The starting design was a 125-residue nanobody modelled against a helical surface of its target, an RNA polymerase sigma-70 region 2 domain-containing protein from Bacillota.

Target: MPKTFPPSNYGISAQPALEKYFIQTGFYDLLPLALQLAEEQGFNQDEIIEAICKVNDKFDQYPPTKNRTAWFKTVFQEKLKEARGDILAFQAARKFRQCN

Starting design: QVQLQESGGGLVQAGGSLRLSCTTSGFTNRVYVLSWFRQAPGEEREFVGAIRWLDGRTDYADSVEGRFTISRDNAKNTFYLQMNSLKTEDTAVYYCARGRGSLFRWYLPEAYDVWGQGTQVTVSS

Predicted starting complex, target first:
């Protein structure tokens, strides 16, 4: 049974998949901040995982020069919104192909 | 340097099975998506399915779901496409591809930055 994030559609704090992604991307130290930000805006686990992947991609291209935590806060919130948009677009595209 | 090489293609009868391999090199243990695409003559590349490296989450095109399965063998740096109940419309060149980080854009060829050379699969009736 899938779990949801309370009250931000977050079910279980620091689920194993989330920890793996934050460790692998080098942002494990910021996982508590990420969960707080996601909870405040009602983002779910799929959106958080997608967002941290997008943060990792941005970091490879445009790493922070100063204040890594402030950079992360700004970028992660941006990527949460992008992730939600990508998920909605994916679902819409899938429904269209199934109907046609 | 990241490289991908497909193998295992061939001729198979309709209803049969075939397993494709994608051997990877130069990959790190980082977030990325590996996928299979296919292309029949005169058509655009079509998404077949994908696997997210770190957690093993998969997704498939509707046309192959239930018949095709993607898996990985980290010890051999190899990813597989197991194709069962093959149909003549599955005939195509199959490509393995690597994309960075975007689970819900993986059906789009432009999300991928590394491509293999392709392996031919021909399904006869």

Numbering runs sequentially along each chain, without an antibody scheme. The binder's CDR1 and CDR2 loops gathered around target Y21, with CDR2 also forming salt bridges to target D46 and R94. CDR3 paired with target D57 and D60, hydrogen-bonded to target E50, and laid two aromatic rings against the patch around target F90. All structures and binding outcomes here were computed, and none was measured.

The first design, Y107H, changed a CDR3 tyrosine that rested on target F90 and A93. The variant was predicted to bind worse. Histidine held no steady contact, and binder R105 left target D86, although binder R52 gained a salt bridge to target E50. The smaller, more polar ring probably covered the nonpolar patch less well. The starting design remained the baseline, the best so far on which each new design was built.

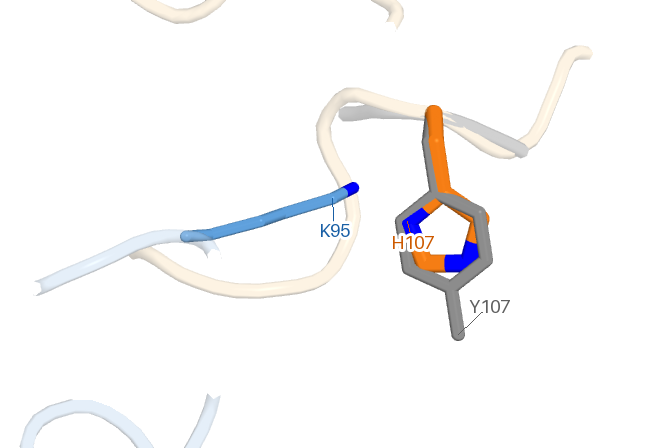
Y107H near target K95, with the old binder laid onto the new pose, the old side chain gray, the new one orange and target residues blue. Dashes in these pictures mark polar contacts in a single prediction; the text counts only contacts that most of the models share.

N29S shortened a CDR1 residue that lay against target Q24. Its computed effect on binding was unfavorable. Serine made no lasting contact, perhaps for lack of reach, and the hydrogen bond from binder S102 to target E50 also disappeared.

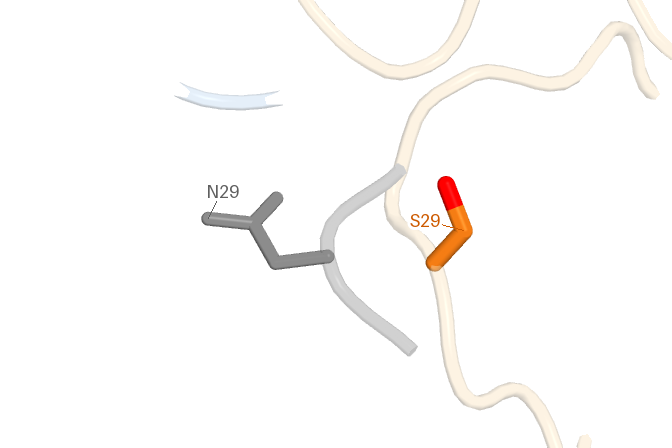
N29S, with the old binder laid onto the new pose and no target residue close enough to draw.

L103F changed a CDR3 residue whose backbone hydrogen-bonded to target E50. Against the baseline, it was predicted to make a better binder. That bond persisted, and the backbone of binder F104 now joined it, while binder W106 met target F90 and binder L54 met target Q24. Since the new ring had no steady contact of its own, it may have helped by shaping the loop. L103F was carried forward.

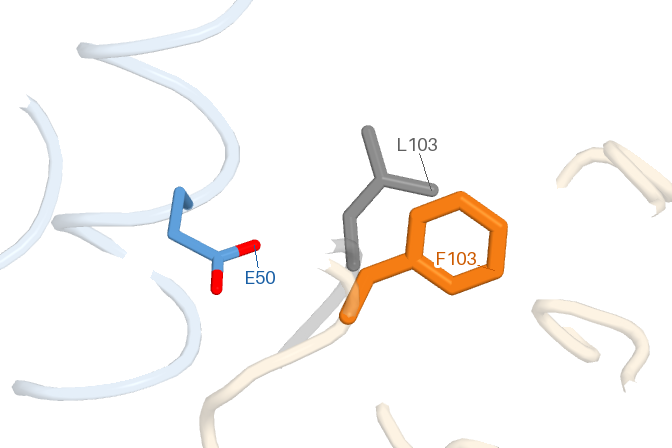
L103F beside target E50.

V31Q replaced a CDR1 valine nestled among target Y21, T25 and C53. Following the change, the modelled complex showed impaired binding. The binder shifted, and glutamine lay against target N56 instead. A longer, polar side chain seemed poorly suited to the largely nonpolar spot that valine had filled.

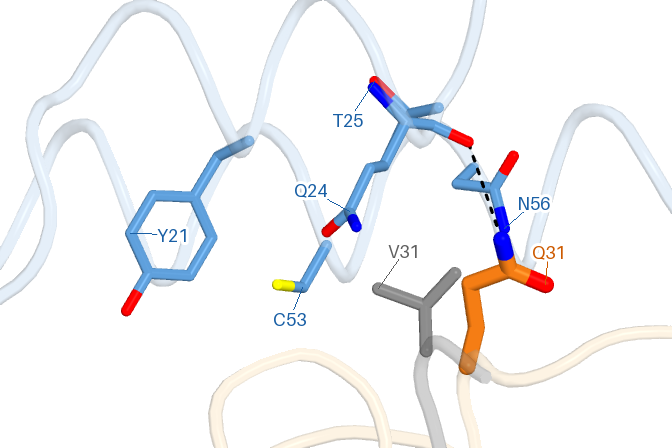
V31Q with target Y21, Q24, T25, C53 and N56.

G101K added a long, positive side chain to a CDR3 glycine whose backbone hydrogen-bonded to target K54. This variant was expected to bind less well. The lysine only grazed target E50, K54 and D57, and binder F104 lost its backbone bond to E50. Glycine permits backbone shapes that other residues resist, and the loop may have needed that freedom.

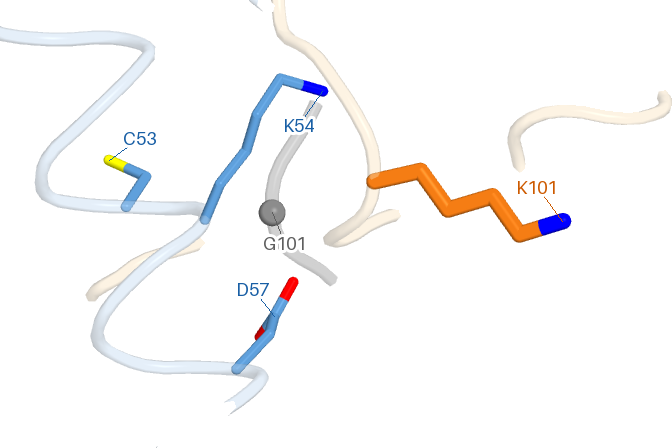
G101K near target C53, K54 and D57.

V31I+R52L+L54I changed three binder residues around target Y21. V31 also touched target T25 and C53; in CDR2, R52 hydrogen-bonded to the tyrosine and L54 also reached target K20 and Q24. The predicted effect was unfavorable. In a shifted pose, binder I31 traded target Y21 for N56, binder L52 scarcely reached Y21, and binder I54 added a backbone bond to target K20. Other contacts formed, but the salt bridges to target D46 and R94 broke, which may have outweighed the gains. No single change could be blamed.

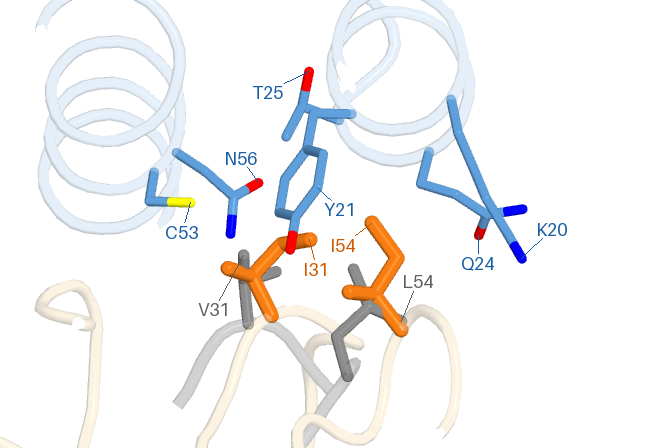
V31I and L54I with target K20, Y21, Q24, T25, C53 and N56.

V31Y+S102Y+R105K changed the valine on target Y21, T25 and C53, a CDR3 serine hydrogen-bonded to target E50 and D86, and a CDR3 arginine resting on D86. Compared with the baseline, it was predicted to give a poorer binder. Binder Y31 added a hydrogen bond to target N56, and binder Y102 turned to target K54 and D57. Binder K105 formed a salt bridge with target D86 but sat near the likewise positive target K54, while binder W106 left target F90. Repulsion or the lost serine bonds could have contributed, but these effects were not separated.

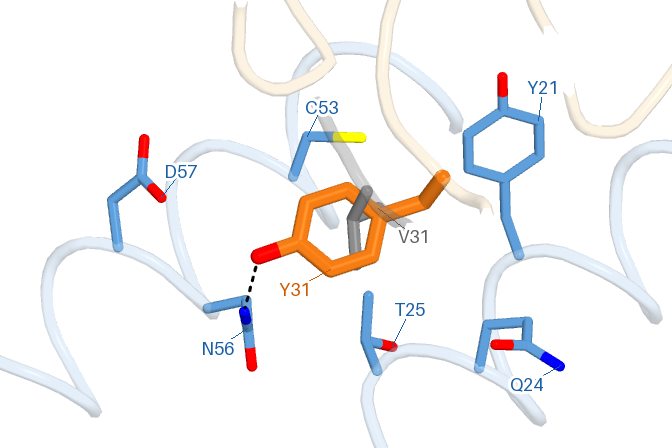
V31Y with target Y21, Q24, T25, C53, N56 and D57.

W106K replaced a CDR3 tryptophan that leaned on target F90. After this change, the complex showed improved binding in the prediction. Lysine merely brushed F90, so the contacts did not explain the gain. Added positive charge may have suited this acidic region of the target, though no new salt bridge appeared. W106K joined L103F in the baseline.

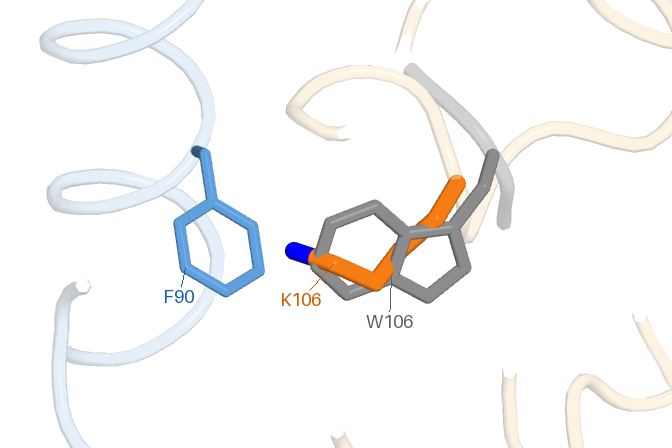
W106K beside target F90.

R52N+G101N+S102H changed the arginine that lay on and hydrogen-bonded to target Y21, a glycine lightly touching target E50 and C53, and a serine lightly touching target E50 and K54. The variant was predicted to bind far worse. Binder N52 kept only the hydrogen bond, binder N101 engaged target C53 and D57, and binder H102 met target K54. The pose moved, separating binder R57 from target D46 and binder F104 from target D86. Together, the changes apparently won local contacts at the expense of established ones.

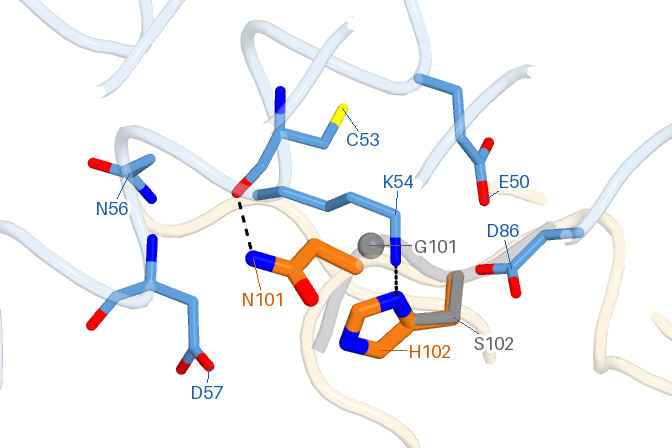
G101N and S102H with target E50, C53, K54, N56, D57 and D86.

G99S changed a CDR3 glycine that had no steady contact with the target. Its computed effect was neutral. Serine made no such contact either, suggesting that the position simply tolerated a small side chain. The baseline stayed as it was.

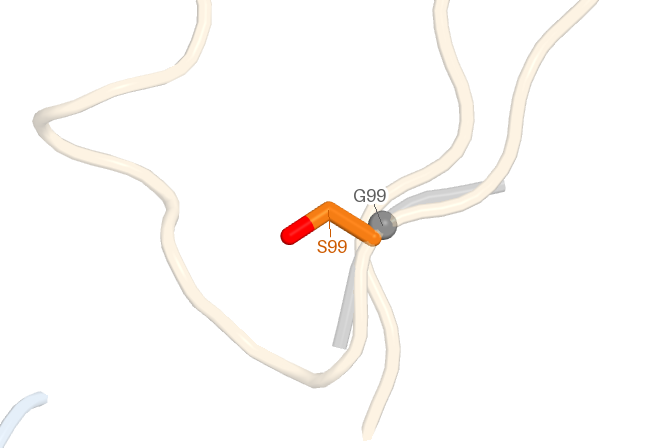
G99S, with no target residue near enough to show.

R30G+Y32A+G99S combined that change with the trimming of two CDR1 side chains. Of the old residues, R30 skimmed target Q24 and the others had no steady partner. Against the baseline, the combination was predicted to yield a better binder. Contacts were essentially unchanged and offered no explanation. Because G99S alone had been neutral, the CDR1 changes probably contributed, perhaps through loop shape, but neither was tested alone. All three were carried forward.

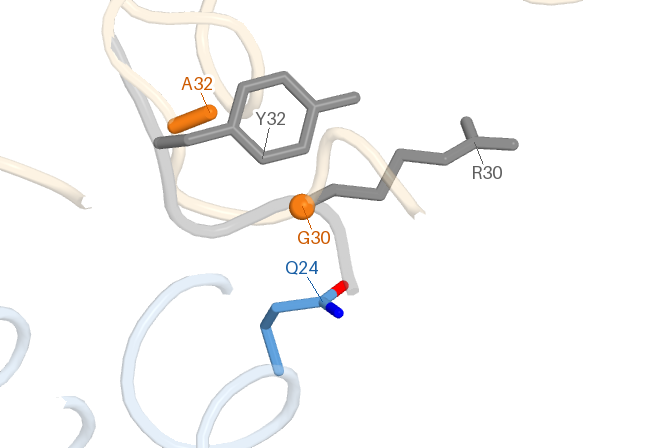
R30G and Y32A near target Q24.

L54I, now on its own, changed the CDR2 leucine lying across target K20, Y21 and Q24. Following it, the modelled complex showed greatly impaired binding. Isoleucine touched the same residues, leaving the loss unexplained by contacts. It branches closer to the backbone than leucine does, so the fit may have depended on exact shape.

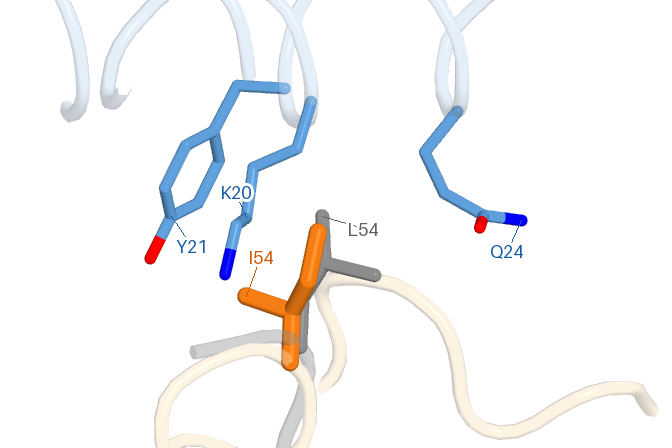
L54I with target K20, Y21 and Q24.

S102I put a branched, nonpolar side chain in place of the CDR3 serine that just reached target E50. The variant was expected to bind much worse. It could not be placed on the target with confidence, so its contacts were unknown. Extra bulk here may have been hard to accommodate, an inference consistent with the combined designs containing S102Y and S102H.

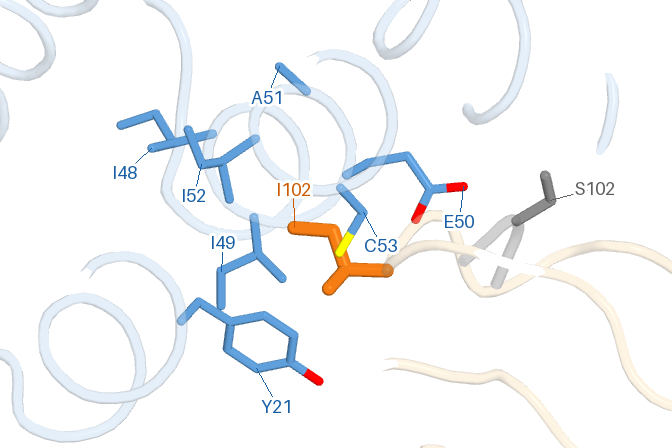
S102I laid onto the earlier design's pose, with target Y21 and I48 through C53.

R52L, also now alone, replaced the CDR2 arginine that both pressed against target Y21 and hydrogen-bonded to it. The predicted effect was strongly unfavorable. Leucine still lay against the tyrosine but lost the bond, and added contacts elsewhere with target T25 and D60 did not compensate. Arginine's long stem and polar tip probably did two jobs, of which leucine and the earlier asparagine each managed one.

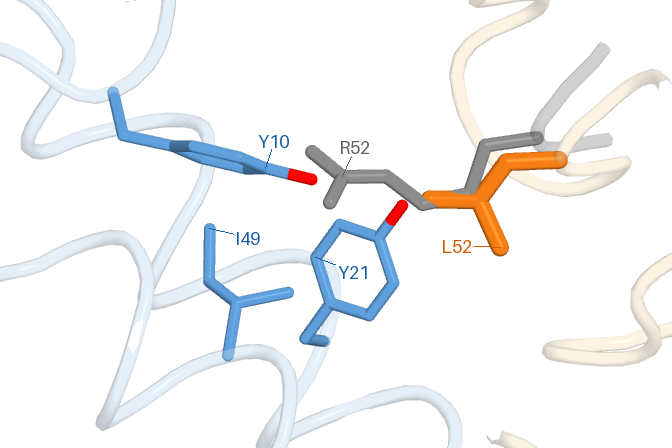
R52L with target Y10, Y21 and I49.

F103L restored the original leucine at the CDR3 position whose backbone bonded to target E50. Relative to the baseline, it was predicted to leave a far poorer binder. Its own bond survived, but binder F104 lost its backbone bond to E50, binder Y107 left target A93, and binder D55 no longer rested on target Y21. This supported the idea that phenylalanine helped position its neighbors.

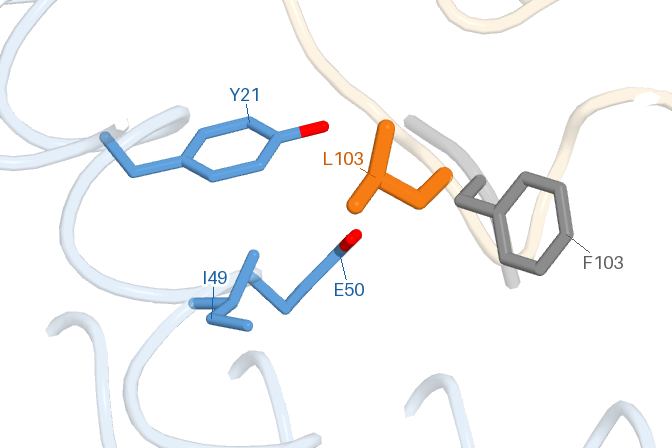
F103L with target Y21, I49 and E50.

Y107R put a positive charge in place of the CDR3 ring on target F90 and A93. After the change, the complex showed weaker computed binding. Arginine lost both partners and lay against target R97, a like charge. As with histidine, uncovering the nonpolar patch was a likely cost, here perhaps compounded by repulsion.

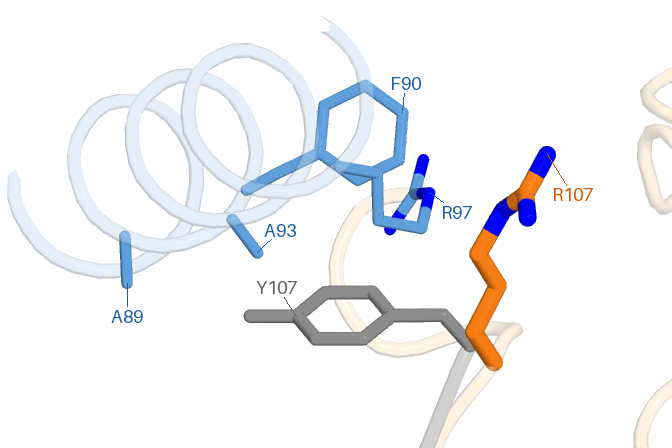
Y107R with target A89, F90, A93 and R97.

V31N changed the CDR1 valine, which in this baseline touched target Y21, Q24 and C53. The variant was predicted to bind worse. Asparagine kept Y21 and C53 but lost Q24. Since it is close to valine in size, this result and V31Q together suggested that a polar amide suited the site poorly at either length.

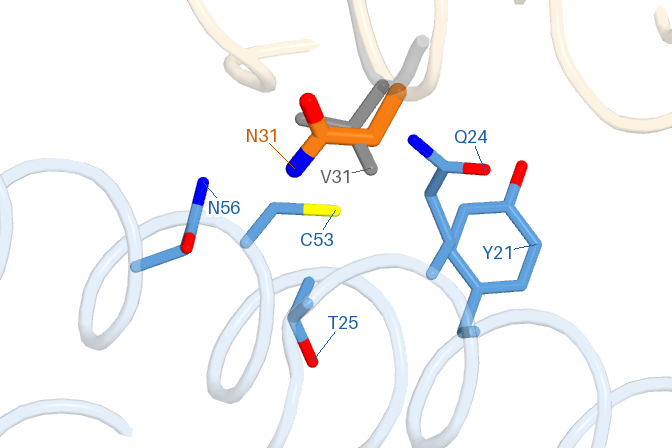
V31N with target Y21, Q24, T25, C53 and N56.

The best design overall was R30G+Y32A+G99S+L103F+W106K. It was predicted to bind far better than the starting design, and its interface was modelled with confidence.

Final design: QVQLQESGGGLVQAGGSLRLSCTTSGFTNGVAVLSWFRQAPGEEREFVGAIRWLDGRTDYADSVEGRFTISRDNAKNTFYLQMNSLKTEDTAVYYCARSRGSFFRKYLPEAYDVWGQGTQVTVSS

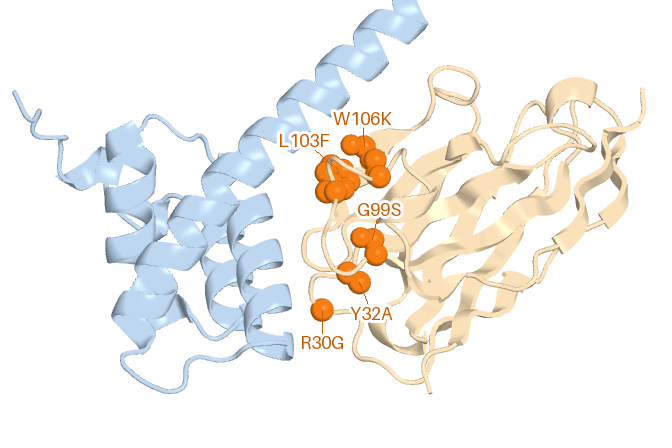
The final complex, with the target pale blue, the binder pale orange and side chains that differ from the start as orange spheres.

The predictions favored a binder that surrounded target Y21 with a compact, nonpolar V31, an R52 able both to lie against it and to hydrogen-bond, and leucine in preference to isoleucine at 54. Binder D55 bonded to the same tyrosine. Salt bridges ran from binder R57 to target D46, binder D59 to target R94, and binder R100 to target D57 and D60, although these charged positions were never varied.

In CDR3, the predictions favored small residues at 101 and 102 and phenylalanine at 103, with the backbones of 103 and 104 holding target E50. The rings of binder F104 and Y107 covered the patch of target I87, F90 and A93, and lysine was preferred to tryptophan at binder position 106, lying against F90 in the final model. In CDR1, asparagine was preferred to serine at 29, and small residues at 30 and 32 were favored as a set with S99. The changes to avoid, by these predictions, were polar amides at binder position 31, shorter side chains at 52, added bulk at 101 or 102, and histidine or arginine at 107.